A tyrosine ring stands exposed on a helix of primosomal replication protein PriC from *Vibrio tritonius*, a bacterial protein that helps restart stalled DNA replication. A binder can cover that ring with apolar side chains, but it must also deal with the charged residues around it. Our binder is a 72-residue minibinder. No bench measurements enter here; structures and binding effects alike are computational predictions.

Target sequence: MNDLSQLRHGLNQLAADATRFDEKRGKDVKPLFDKALFRNDTRHAVSCVKEAQATLESLIVGQRNATLTKESAEYLTERLLLQINALYRTLASVPAKIDQQEVANTNQHKTLDDLYRDKIQHQEWLRRLNQLVADKQVALEQSDYLTRSPAQEALDVAEQRLQRCQIALANIEQLITQKEKQQ

Starting binder: DDDDDEDDEEVEVLIAIIKELVEFIAKHMRPYAPELISRLIGIVKKSLDFSREQLASFIEFVVEALRESDSQ

The tyrosine is target Tyr88. In the starting model, Val13 and Ile17 on binder helix 1 pack against it. Further along that helix, Glu20 hydrogen bonds to the target backbone at Ser5, Gln6 and Leu7, and Phe24 covers target Leu4 and Leu59. On binder helix 2, Arg39 pairs with target Glu74 and Glu78, while Leu40 and Ile43 pack on target Leu81. Each round makes three changes to the reference, the best design so far.

## Round 1: positions 2, 12 and 20

The changes are Asp2→His/Glu12→Gly/Glu20→Ile, all toward or on helix 1. The predicted affinity conferred by the trio trails that of the reference by a large margin, so the reference stays. Positions 2 and 12 have no steady target contact before or after. Ile20 still packs on target Gln6 and Leu7 but loses Leu4 and all three backbone hydrogen bonds. A likely contributor is that an aliphatic side chain cannot replace those bonds, though the changes are not separated.

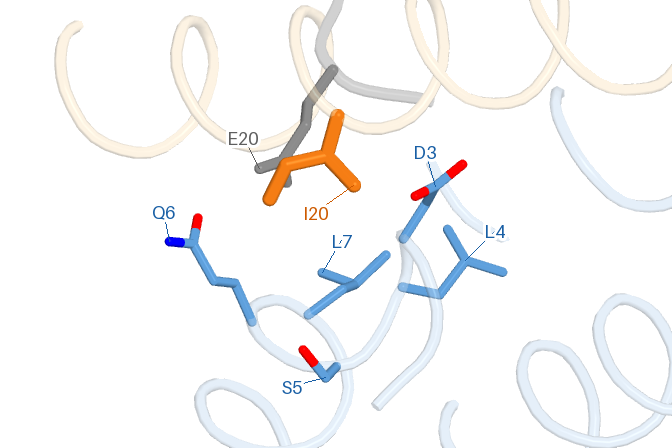
Glu20→Ile in close-up, with the old side chain gray, the new one orange and target residues Asp3, Leu4, Ser5, Gln6 and Leu7 blue. In every panel, a dashed line is a polar contact in that particular model; only those that persist from model to model count as bonds in the text.

## Round 2: positions 5, 24 and 32

The changes are Asp5→Glu/Phe24→Trp/Tyr32→Trp. Predicted engagement of the target intensifies, and all three are carried forward into a new reference. Position 5 touches nothing steadily. Trp24 keeps Phe24's contacts with target Asp3, Leu4, Leu59 and Gln63. On helix 2, Tyr32 packs only on target Lys70, whereas Trp32 also covers Leu68, Thr69 and Ala73. The larger aromatic surface at 32 plausibly helps, but the round does not isolate it.

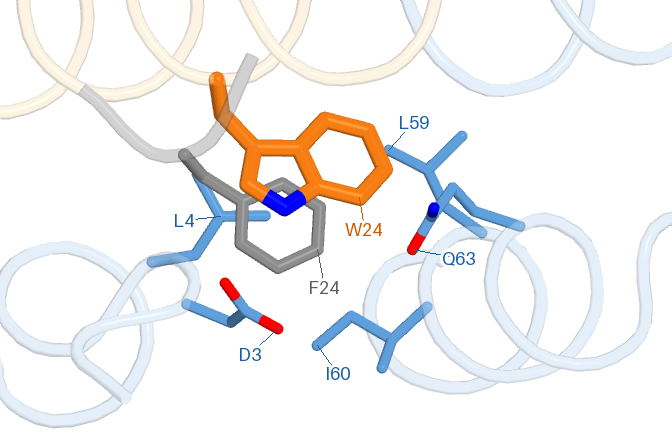
Phe24→Trp beside target residues Asp3, Leu4, Leu59, Ile60 and Gln63.

## Round 3: positions 14, 20 and 21

The changes are Leu14→Ala/Glu20→Gln/Leu21→Arg, all on helix 1. Predicted binding worsens greatly, and the reference stands. Before the changes, Leu14 lightly meets target Ile84, Asn85 and Tyr88, Glu20 holds the backbone, and Leu21 packs on target Leu4. Afterwards the model settles on no reliable arrangement, so new contacts cannot be read. Placing a charged arginine where leucine met leucine may be part of the trouble.

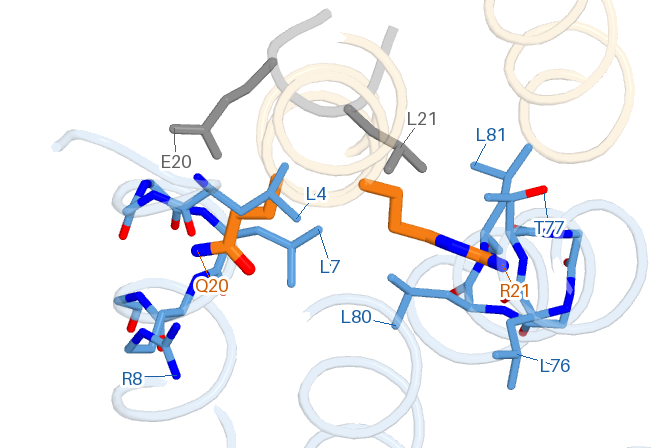
Glu20→Gln and Leu21→Arg laid onto the earlier design's pose, near target residues including Leu4, Gln6, Leu7, Thr77 and Leu80.

## Round 4: positions 20, 21 and 49

The changes are Glu20→Leu/Leu21→Gln/Asp49→Glu. The affinity they confer is predicted to trail that of the reference, which is kept. Leu20 retains target Gln6 and Leu7 but gives up Leu4 and the backbone hydrogen bonds. Gln21 trades target Leu4 for Leu80 and a hydrogen bond to the backbone of Thr77. In the loop after helix 2, Asp49 has a salt bridge with target Arg89; Glu49 only grazes it. The binder also shifts, and Met29 leaves target Leu59 and Ala73 for Leu68. Lost polar contacts at 20 and 49 may outweigh the gain at 21.

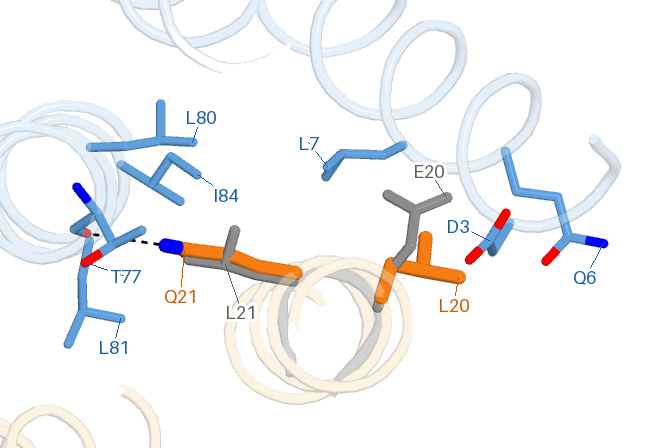
Glu20→Leu and Leu21→Gln, with the old binder laid onto the new pose, near target residues including Gln6, Leu7, Thr77 and Leu80.

## Round 5: positions 6, 9 and 20

The changes are Glu6→Asp/Glu9→Trp/Glu20→Asn. Engagement of the target is predicted to persist essentially unchanged, and the reference is retained. Position 6 lacks a steady contact in either version. Trp9 newly packs on target Leu129. Asn20 still packs on target Leu4 and Gln6 and hydrogen bonds to the backbone of Asp3, Gln6 and Leu7. Asparagine, being polar, can apparently keep much of glutamate's role here.

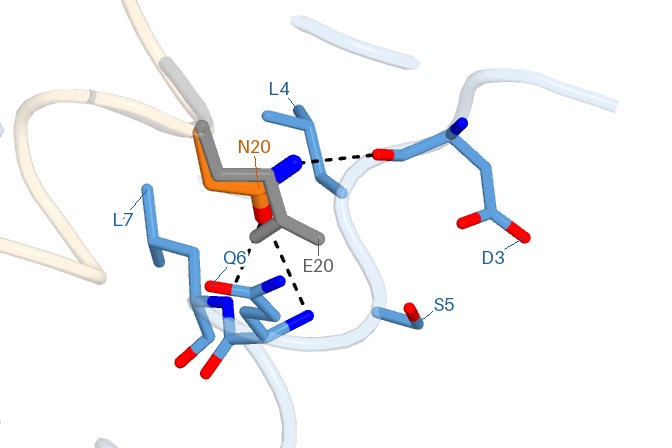
Glu20→Asn, with the old binder laid onto the new pose, beside target residues Asp3, Leu4, Ser5, Gln6 and Leu7.

## Round 6: positions 17, 39 and 40

The changes are Ile17→Trp/Arg39→His/Leu40→Arg. Binding is predicted to worsen by a large amount, and the reference does not move. Trp17 keeps target Leu7 and Tyr88 and adds Gly10, Leu14 and Ile84. Arg40 keeps Leu40's contacts and adds a salt bridge with target Glu78. His39, however, only brushes target Glu74 and loses Arg39's salt bridge with Glu78. The pose shifts too. With contacts both gained and lost, the tally does not explain so large a drop.

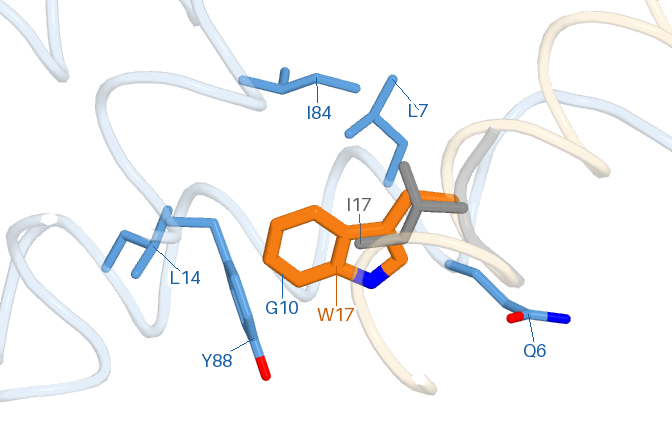
Ile17→Trp, with the old binder laid onto the new pose, near target residues Gln6, Leu7, Gly10, Leu14, Ile84 and Tyr88.

## Round 7: positions 4, 49 and 51

The changes are Asp4→Phe/Asp49→Met/Ser51→Asp. The affinity conferred by this trio is predicted to roughly equal that of the reference, which stays. Phe4 gains target His122, Trp125, Arg164 and Cys165. Met49 gives up the salt bridge with target Arg89 but packs on Leu132, Ala154, Val157, Ala158 and Arg161. Asp51 gains a salt bridge with target Arg128. The new contacts may simply offset the lost charge pair.

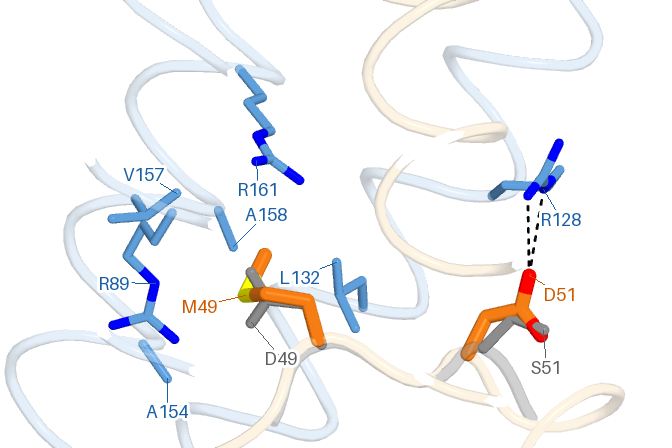
Asp49→Met and Ser51→Asp, with the old binder laid onto the new pose, near target residues including Arg89, Arg128, Leu132, Ala154 and Arg161.

## Round 8: positions 8, 39 and 47

The changes are Asp8→Asn/Arg39→His/Ser47→Gly. Predicted engagement wanes, and the reference remains. Asn8 loses Asp8's light touches on target Trp125, Arg128 and Arg161; Gly47 keeps only a faint one on Asn85. His39 hydrogen bonds to target Glu74 and Glu78 but lacks the salt bridge Arg39 makes with Glu78. Histidine carries positive charge less reliably than arginine, which may matter beside two glutamates.

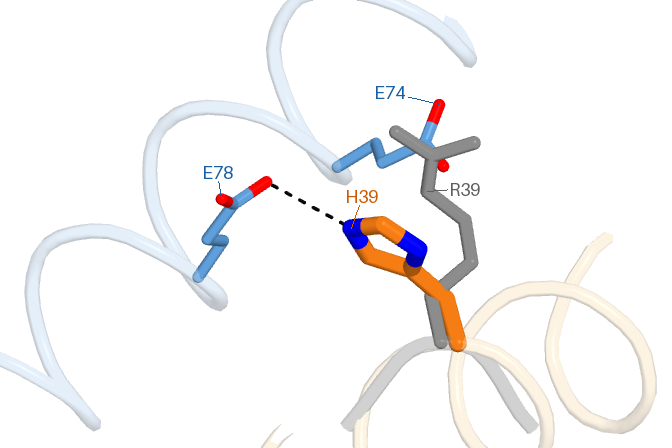
Arg39→His, with the old binder laid onto the new pose, beside target residues Glu74 and Glu78.

## Round 9: positions 7, 24 and 29

The changes are Asp7→Glu/Trp24→Tyr/Met29→Leu. Predicted binding holds at about the same level, so the reference is unchanged. Glu7 gains only a light touch on target Arg161. Tyr24 loses target Asp3 but keeps Leu4, Leu59 and Gln63, adding a hydrogen bond to Gln63. Leu29, where helix 1 gives way to a loop, swaps target Leu59 and Ala73 for Gln63. Tyrosine remains aromatic, which may be why position 24 tolerates it.

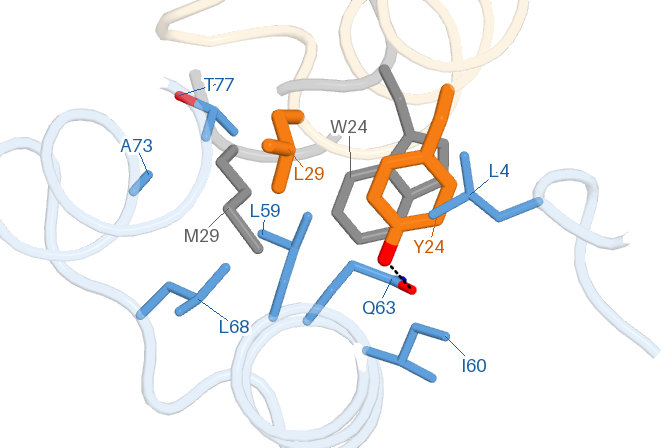
Trp24→Tyr and Met29→Leu near target residues including Leu4, Leu59, Gln63 and Ala73.

## Round 10: positions 28, 39 and 43

The changes are His28→Tyr/Arg39→Asn/Ile43→Tyr. The affinity they confer is predicted to trail that of the reference, which is kept. Tyr28 packs on target Gln63, just as His28 does. Asn39 merely brushes target Glu74, and the salt bridge with Glu78 is gone. Tyr43 hydrogen bonds to target Glu78 but leaves Leu81 and Leu82. Losing arginine's charge at 39 and apolar packing at 43 could both contribute.

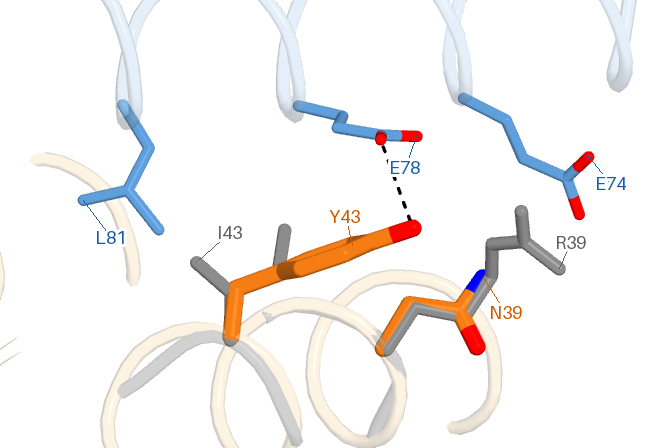
Arg39→Asn and Ile43→Tyr, with the old binder laid onto the new pose, beside target residues Glu74, Glu78 and Leu81.

## Round 11: positions 7, 20 and 48

The changes are Asp7→Glu/Glu20→Phe/Leu48→Tyr. Predicted engagement of the target wanes, and the reference stands. Glu7 gains a salt bridge with target Arg161. Phe20 packs on target Gln6 and Leu7 without Leu4 or the backbone hydrogen bonds. Tyr48 leaves target Asn85 for faint touches on Arg89 and Lys136. As the pose shifts, binder Val13 and Ile17 both come off target Tyr88. Phenylalanine's inability to replace glutamate's hydrogen bonds is a plausible factor.

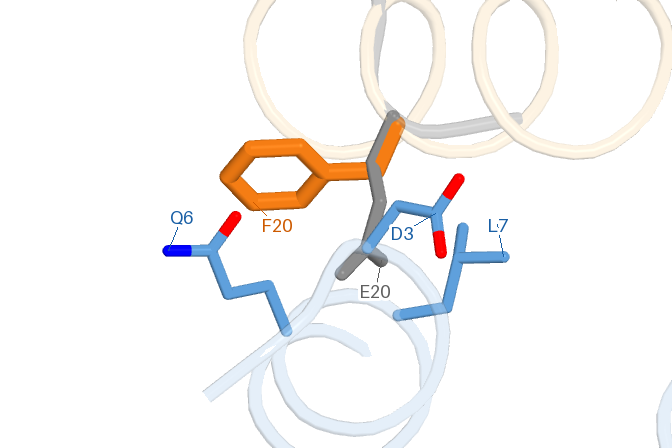
Glu20→Phe, with the old binder laid onto the new pose, beside target residues Asp3, Gln6 and Leu7.

## Round 12: positions 10, 14 and 17

The changes are Glu10→Ile/Leu14→Gln/Ile17→Leu, all on helix 1. Predicted binding improves, and all three are carried into a new reference. Ile10 packs firmly on target Tyr88 and Ala92, which Glu10 only grazes. Gln14 packs on Tyr88, giving up light touches on target Ile84 and Asn85. Leu17 keeps target Leu7 and Tyr88 and adds Gln6. Fuller cover of the tyrosine ring probably helps, though credit cannot be divided.

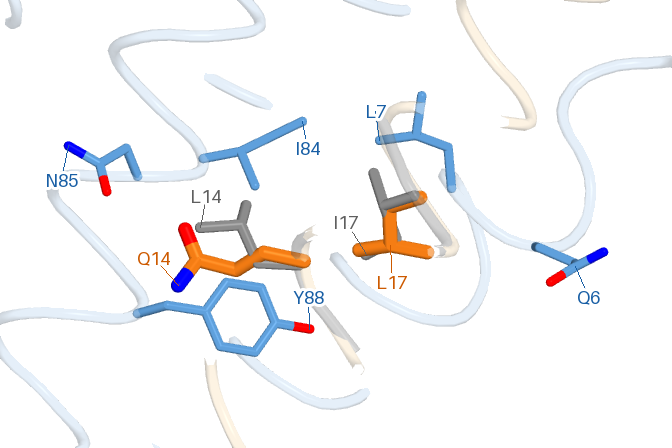
Leu14→Gln and Ile17→Leu, with the old binder laid onto the new pose, near target residues Gln6, Leu7, Ile84, Asn85 and Tyr88.

## Round 13: positions 24, 29 and 48

The changes are Trp24→Val/Met29→Arg/Leu48→Gln. The predicted affinity trails that of the reference by a wide margin, and the reference stays. Val24 keeps target Leu4 and Gln63 but loses Asp3 and Leu59. Arg29 drops target Leu59 and Ala73, and Gln48 drops Leu81 and Asn85; neither finds a steady replacement. Three apolar contacts shrink or vanish together, a likely reason for the size of the fall.

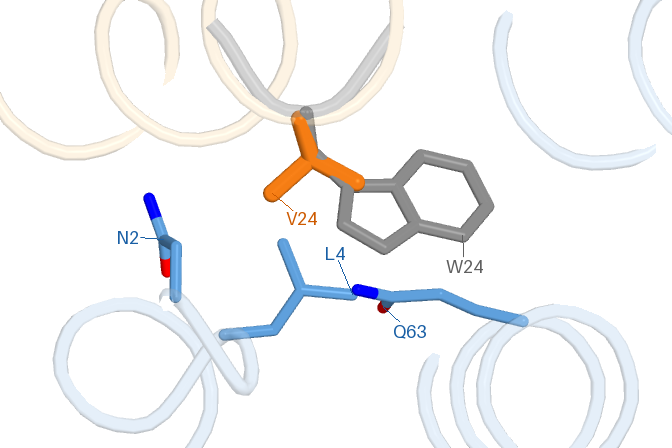
Trp24→Val, with the old binder laid onto the new pose, beside target residues Asn2, Leu4 and Gln63.

## Round 14: positions 3, 8 and 29

The changes are Asp3→Ser/Asp8→Glu/Met29→Leu. Engagement is predicted to persist about unchanged, and the reference is retained. Ser3 keeps faint touches on target Ala96 and Arg164. Glu8 turns a light touch on target Arg128 into a salt bridge. Leu29 again exchanges target Leu59 and Ala73 for Gln63. The gain at 8 may balance the loss at 29.

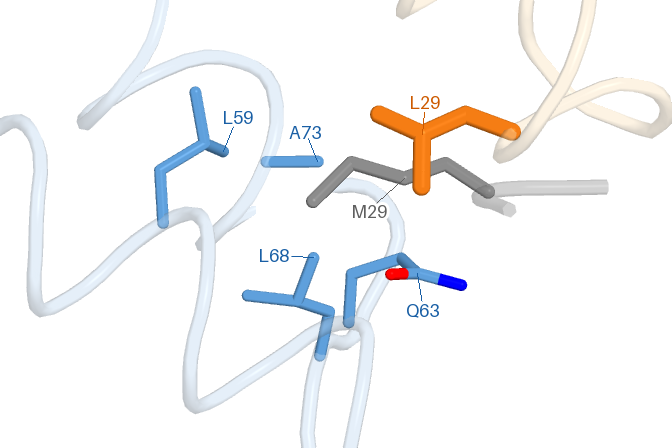
Met29→Leu near target residues Leu59, Gln63, Leu68 and Ala73.

## Round 15: positions 4, 18 and 35

The changes are Asp4→Tyr/Ile18→Val/Glu35→Ala. Predicted binding holds, roughly level with the reference, which stays. Tyr4 keeps target Trp125 and adds Cys165 but loses the salt bridge with Arg128. Val18 still packs on target Leu81. Ala35 gives up a salt bridge with target Lys70, yet also removes a negative charge close to target Glu74. Those two effects may partly cancel.

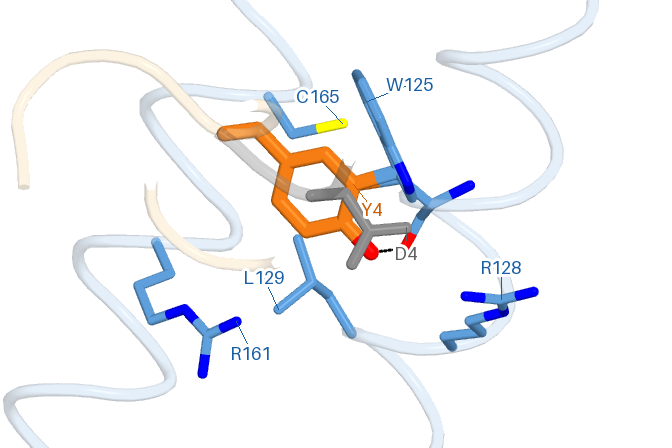
Asp4→Tyr near target residues Trp125, Arg128, Leu129, Arg161 and Cys165.

## The best design and its lessons

The best predicted design is the round 12 variant, which combines the changes of rounds 2 and 12.

Final binder: DDDDEEDDEIVEVQIALIKELVEWIAKHMRPWAPELISRLIGIVKKSLDFSREQLASFIEFVVEALRESDSQ

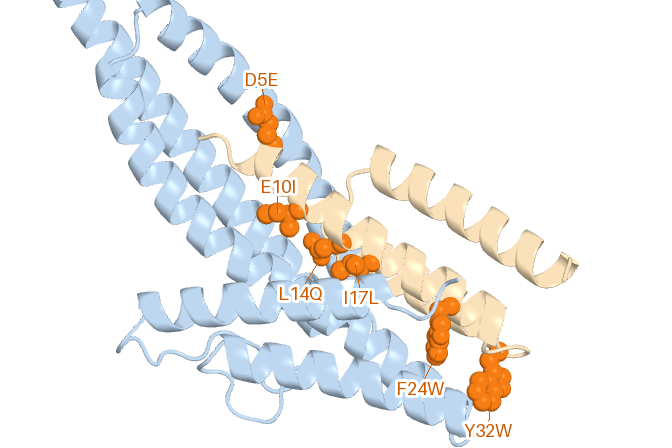
The whole final complex, with the target pale blue, the binder pale orange and the side chains that differ from the start shown as orange spheres.

The predictions favor a binder whose first helix lays apolar side chains at 10, 13 and 17 over target Tyr88, with leucine at 17 and glutamine accepted at 14. Position 20 favors a polar side chain that can reach the target backbone: glutamate or asparagine serves, while isoleucine, leucine and phenylalanine appear only in weaker variants. Glutamine there remains unresolved. Position 24 favors an aromatic, tryptophan or tyrosine, and 32 seems to suit tryptophan. Position 29 accepts methionine or leucine.

On helix 2, arginine at 39 faces target Glu74 and Glu78; histidine and asparagine occur only in losing combinations. Apolar residues look safest at 21, 40, 43 and 48. Positions 4 and 49 are more forgiving, each accepting an acidic or an apolar contact. What to avoid, then, is losing the polar contacts at 20, the positive charge at 39, or the apolar cover at 24, 29 and 48. Because changes always came in threes, these remain predicted tendencies, not isolated effects.